An arginine of bL17, a protein of the bacterial large ribosomal subunit, marked the site studied here: it lay against two aromatic side chains of a 93-residue minibinder while pairing its charge with a glutamate. All structures and effects on binding described below were computed, and none was measured in a laboratory.

Target sequence: MRHNVHGRKFSRTSNQRRALLKGLLNSLLEHDKIKTTEAKAKTLRPLVERMITLARTDTMANRRLAFSRLGQKKTVKRLFETVAPRYAERKGGYSRIVRIGVRTGDAAMIAQIELI

Starting binder sequence: DEELEELREEIDELVELLKKYIEKEYPDDEYKIEKQIYKNDEPDEPYSVVVMVQVGGKFPWGVAHDLEELEDVKYEIFEELGVDYDDVLEILQ

Folding the sequences together gives this model.
Amino acid sequence: MRHNVHGRKFSRTSNQRRALLKGLLNSLLEHDKIKTTEAKAKTLRPLVERMITLARTDTMANRRLAFSRLGQKKTVKRLFETVAPRYAERKGGYSRIVRIGVRTGDAAMIAQIELI
Amino acid sequence: DEELEELREEIDELVELLKKYIEKEYPDDEYKIEKQIYKNDEPDEPYSVVVMVQVGGKFPWGVAHDLEELEDVKYEIFEELGVDYDDVLEILQ
Repeated sequence: MRHNVHGRKFSRTSNQRRALLKGLLNSLLEHDKIKTTEAKAKTLRPLVERMITLARTDTMANRRLAFSRLGQKKTVKRLFETVAPRYAERKGGYSRIVRIGVRTGDAAMIAQIELI
Repeated sequence: DEELEELREEIDELVELLKKYIEKEYPDDEYKIEKQIYKNDEPDEPYSVVVMVQVGGKFPWGVAHDLEELEDVKYEIFEELGVDYDDVLEILQ
């Protein structure tokens, strides 16, 4: 990443972070649970819950909004047709984070984020 | 924690700027802005910051783990709203 003096565009590091989080979000919605660092799990939780909330109203416009964030038709289909219907009687609280342990290499706290 | 307070101030300023910009440029659209900030026990990612915007058929969001990344978020969100962050204050005059 170059320094941000008068930056007008996303940095290279910022693009890499967005791609990583997009991949993790897709994995979570596809598999119902994933393991990642606690920091990333905390970042993912509001994103996945907002995606589920969006998908409770199944319209073409909402599918387009979901696709704009997820970028995968298979994941959007699963979100609207499988994941969101689970929570028809629930307002929020669709996920939880459970700490697993410290990774030996960089000592990062690893957690599992999962759909309830 | 001085960095956390600075992050909160920067996020609050970003949200207020977003409100002003959206109300000026999307006056007929309802909008929603959400923000969350968490402190982590991880030195490489000491904070988790999320800002989400929904307006006019657009759904920009930004994520950051420190002040440097939050600066990138400002540019990311406004770019998705169709404007260069550097021009926003001039537009709001």

That arginine, R69, belonged to a largely helical site rich in positive charge. The binder's strands covered the target's L21, L25, T43, P46 and L47, while its second helix presented acidic side chains to the target's R17, R18 and R69. The starting design served as the first lead.

The first candidate carried Q54->D/E80->K. In the binder, Q54 on the second strand had hydrogen-bonded to target R50, and E80 on the second helix had formed a salt bridge with target R69. When the pair was introduced into the current lead, predicted binding declined. D54 formed a salt bridge with R50, but K80 found no steady partner. Losing the bridge to R69 may have outweighed the new one, although this candidate alone could not separate the edits.

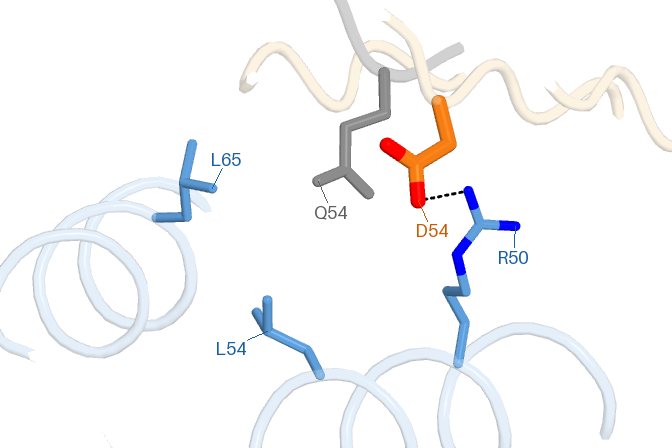
Q54->D is shown with target R50, L54 and L65, with the old side chain gray, the new one orange and target residues blue. Dashes in these pictures mark polar contacts in a single prediction; only those that persist from model to model count as bonds in the text.

Y75->W enlarged an aromatic residue on the binder's second helix that had rested against target R8. The variant's modelled grip neither tightened nor loosened, and the lead was kept. The tryptophan lay against target V5 instead, apparently trading one contact for another of similar worth.

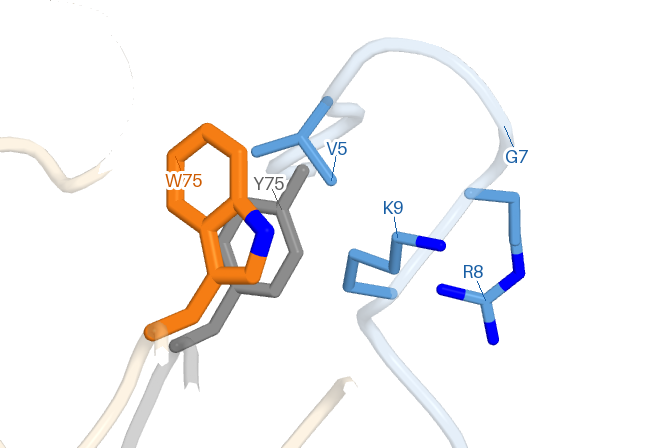
Y75->W is shown with target V5, G7, R8 and K9.

E68->L replaced a glutamate on the same helix that had no steady contact with the target. Here, predicted binding suffered severely. The variant could not be placed on the target with confidence, so the contacts offered no explanation. Removing negative charge near a basic surface may have mattered.

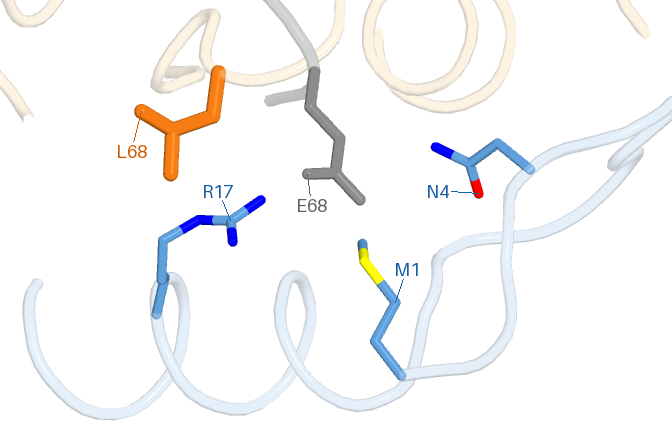
E68->L is shown on the earlier design's pose, with target M1, N4 and R17.

E69->F/E80->S removed two acids from that helix: binder E69 had packed against and formed a salt bridge with target R17, and E80 had paired with target R69. Compared with the current lead, the variant was predicted to bind far worse. The pose shifted, the phenylalanine settled against target T13, and the serine had no lasting contact. The two salt bridges had probably helped hold the helix in place.

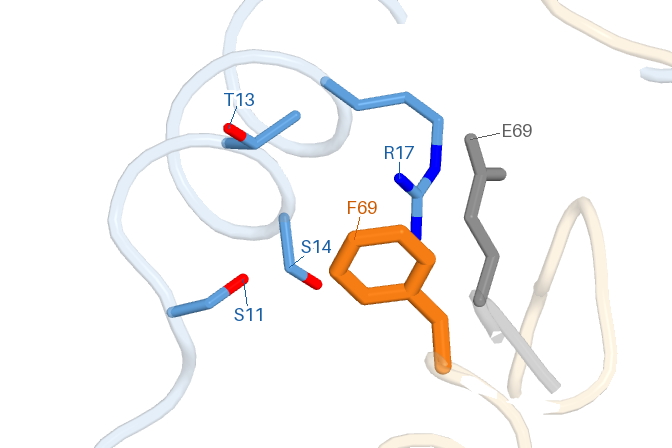
E69->F is shown with target S11, T13, S14 and R17.

E80->K was next made alone, reversing the charge of the binder's partner for target R69. With this edit in the current lead, computed binding declined. The lysine again made no steady contact, as might be expected of a positive side chain near an arginine. Losing this acid could therefore have accounted for the first candidate's decline without any harm from Q54->D.

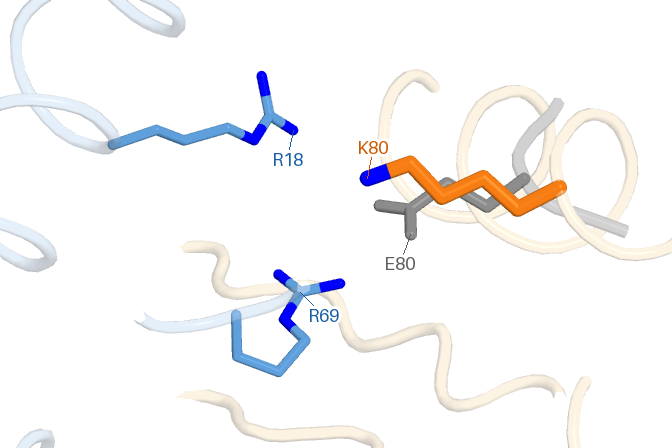
E80->K is shown with target R18 and R69.

F59->S altered a binder loop residue whose ring had packed against target R50 and R69 and whose backbone had hydrogen-bonded to R69. The predicted grip loosened greatly, and no reliable pose emerged. Arginine offers a flat charged head and an aliphatic stem, both good surfaces for an aromatic ring, and serine was presumably too small and polar to cover them.

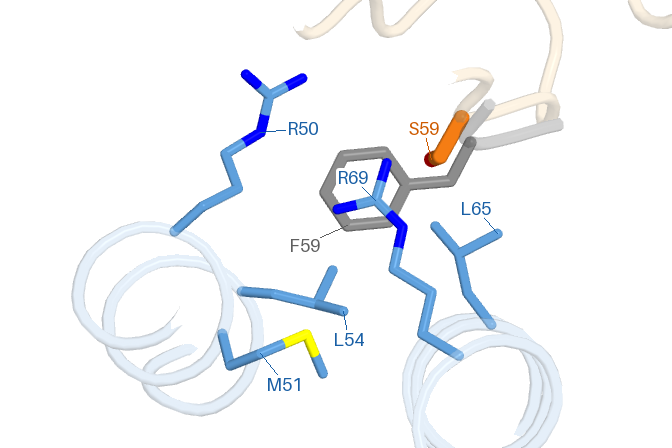
F59->S is shown with target R50, M51, L54, L65 and R69.

D41->W put a bulky ring in the loop after the binder's first strand, where the aspartate had formed a salt bridge with target R99. Modelled binding suffered. The tryptophan only grazed target E38 and R99, so it seemed to give up a charge pair without gaining useful packing.

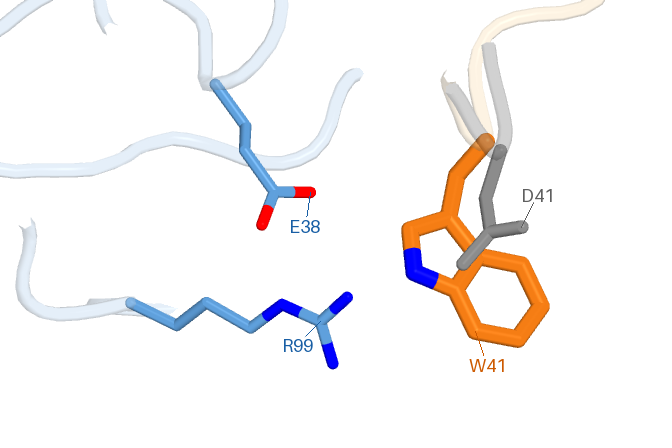
D41->W is shown with target E38 and R99.

Q54->E placed an acid of nearly the same shape where the binder's glutamine had hydrogen-bonded to target R50. Against the current lead, its predicted binding was judged equivalent, and it was not adopted. The glutamate made only faint contact with R50, while binder F59 and Y75 lost their packing on target R69 and R8, respectively. An opposite charge nearby evidently did not guarantee a salt bridge.

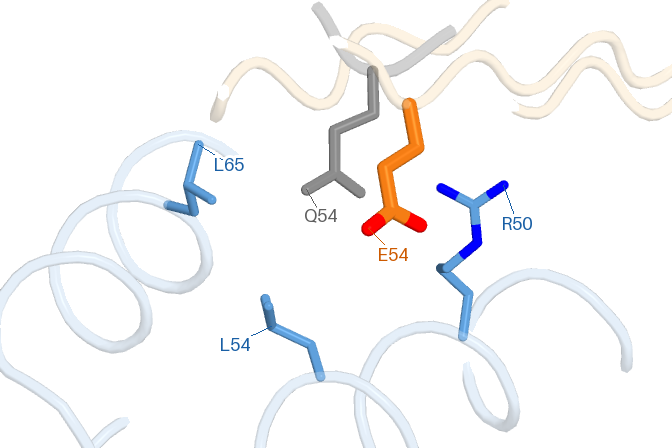
Q54->E is shown with target R50, L54 and L65.

E45->D/P60->Q changed two binder loops. E45 had packed on target A39 and paired with target K40, whereas P60 had only brushed target R69. When both edits entered the current lead, predicted binding declined. The new residues kept those same contacts, and binder D72 even gained a hydrogen bond to target S14, so the contacts did not explain the result. A shorter acid or a loop loosened by the loss of proline might have been responsible.

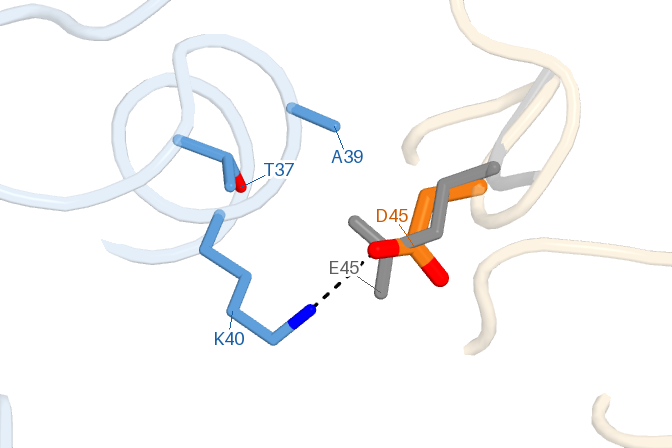
E45->D is shown with target T37, A39 and K40.

In E42->L/E76->K, the binder's loop residue E42 had lightly touched target T37, E38, A39 and M109, while E76 on the second helix had packed on target F10 and R18 and hydrogen-bonded to S14. The computed grip loosened sharply. The leucine packed against target A108, but the lysine lay close to the like charges of target R18 and R69. Repulsion was a plausible cause, though neither edit was tested alone.

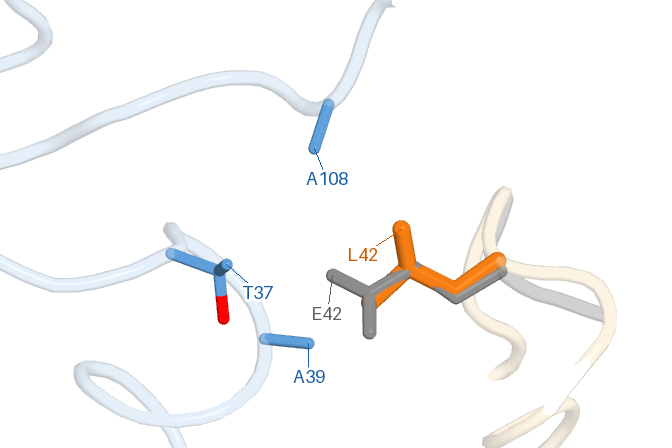
E42->L is shown with target T37, A39 and A108, with the old binder laid onto the new pose.

Q36->F/K58->Q changed a glutamine on the binder's first strand that had packed on target P46, and a loop lysine that had skimmed target L65. Predicted binding improved, and this candidate became the current lead. F36 still lay on P46, Q58 had no steady contact, and binder K32 no longer sat close to the like charge of target R50. Aromatic rings stack well on proline, and one less positive charge should suit a basic target, but the gain could not be assigned to either edit.

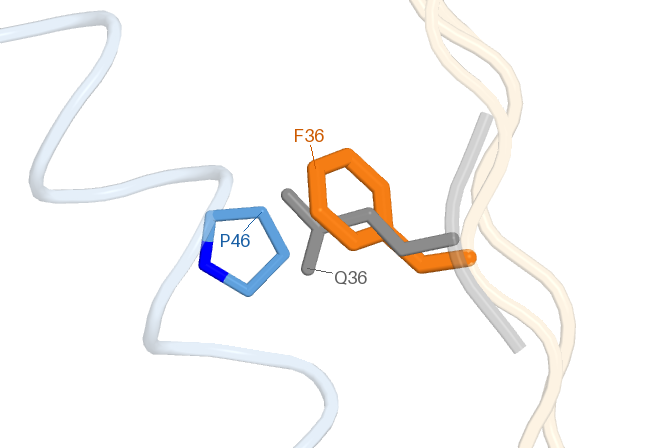
Q36->F is shown with target P46.

S48->M/E69->Q was made on this new lead. Binder S48, on the second strand, had hydrogen-bonded to target T43, and E69 had packed on target S14 and R17, forming a salt bridge with the latter. The variant was predicted to bind far worse than the lead. Methionine packed on T43 without the hydrogen bond, glutamine kept packing and a neutral hydrogen bond with R17, and binder V50 lost contact with target P46. Crowding beneath the strand, the missing charge, or both could have been responsible.

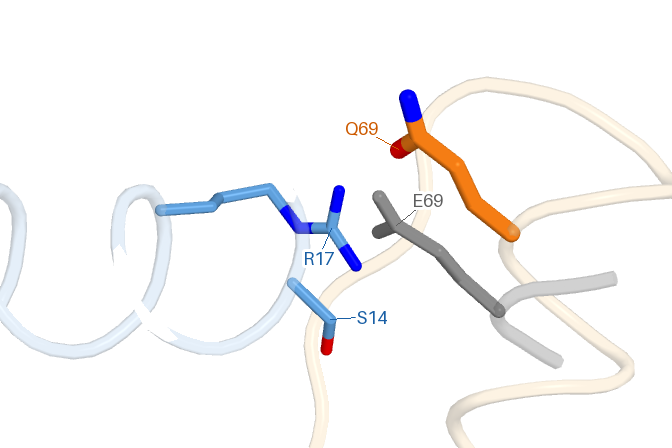
E69->Q is shown with target S14 and R17.

K20->E/E42->D altered a lysine on the binder's first helix, which had no steady target contact, and the loop glutamate, which in this lead hydrogen-bonded to the backbone of target A39. With these edits introduced, modelled binding declined. E20 likewise found no partner, and D42 only brushed target A108. The shorter acid may have failed to reach A39, and extra negative charge elsewhere did not compensate.

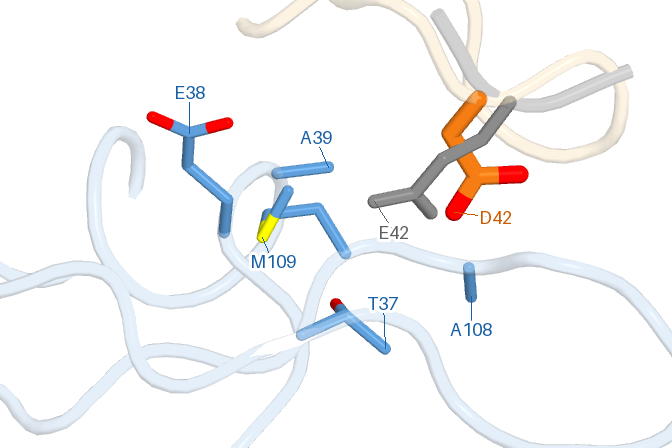
E42->D is shown with target T37, E38, A39, A108 and M109.

D41->E lengthened a binder loop acid that, in the current lead, had no steady target contact. The predicted grip loosened. Yet E41 formed a salt bridge with target R99, and binder K39 gained a backbone hydrogen bond to target K42. Binder K32 also returned near target R50, which may have offset these gains, but the contacts gave no clear explanation.

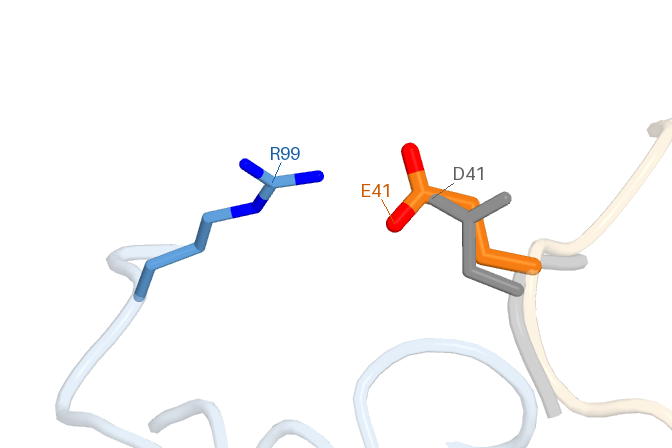
D41->E is shown with target R99.

N40->D added a charge to the neighbouring binder residue, which had packed on target A39. Computed binding suffered. The aspartate kept that packing and paired with target K42, while binder D41 paired with target R99. Binder K32 again approached target R50, a possible penalty; in any case, more salt bridges did not mean a better prediction.

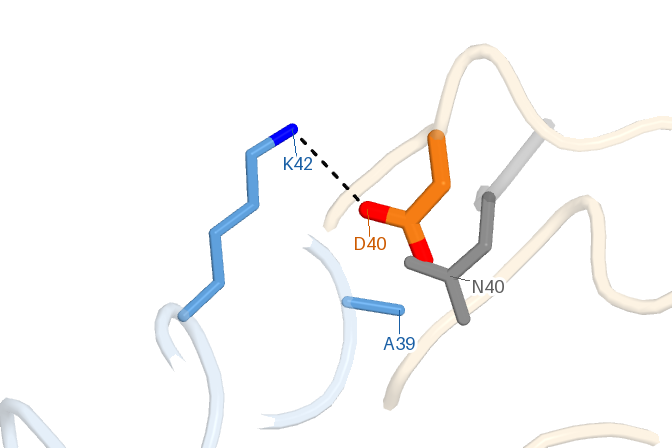
N40->D is shown with target A39 and K42.

Y38->F removed the hydroxyl from a ring on the binder's first strand that had packed against target K42. Set against the current lead, the variant was predicted to bind better, and it took over as lead. The ring stayed on K42, binder S48 gained packing on that lysine, and binder F59 lost a contact with target L54. A plain hydrophobic ring may have suited the lysine's aliphatic stem better.

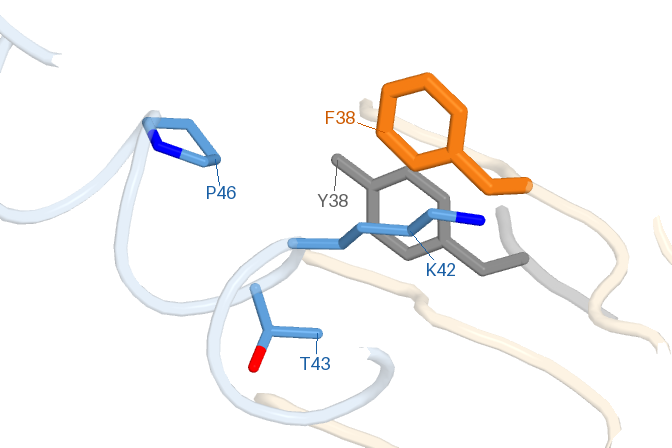
Y38->F is shown with target K42, T43 and P46.

The best design overall thus carried Q36->F/Y38->F/K58->Q. It was predicted to bind far better than the starting design, with a confidently modelled interface.

Final binder sequence: DEELEELREEIDELVELLKKYIEKEYPDDEYKIEKFIFKNDEPDEPYSVVVMVQVGGQFPWGVAHDLEELEDVKYEIFEELGVDYDDVLEILQ

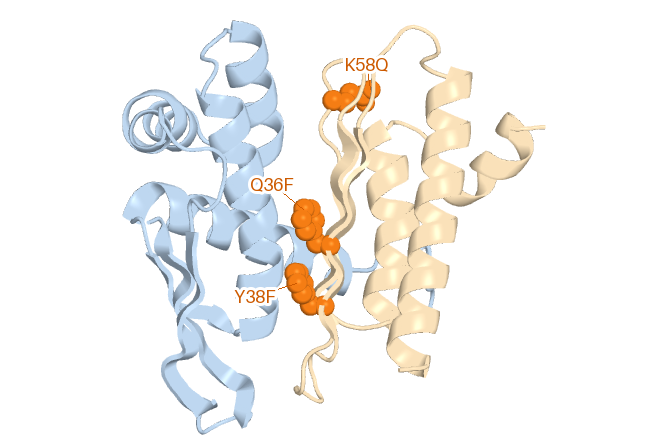
The final complex is shown with the target pale blue, the binder pale orange and the side chains that differ from the start as orange spheres.

For this target, the predictions favored a hydrophobic strand face bordered by well-placed acids. They favored phenylalanine at binder position 38 against target K42, at 59 against target R50 and R69, and, alongside glutamine at 58, at 36 over target P46. Binder V50, M52, W61 and V63 covered the target's hydrophobic patch, though they were never varied. Glutamate at binder position 80 had direct support as the partner of target R69. Paired edits also argued for keeping binder E69 and E76 facing target R17 and R18, and a small polar residue at 48. Binder positions 54 and 75 tolerated conservative changes. The predictions disfavored lysine facing the target's arginines, leucine in place of binder E68, and the changes tried in the binder's loop from 40 to 45, even those that added salt bridges.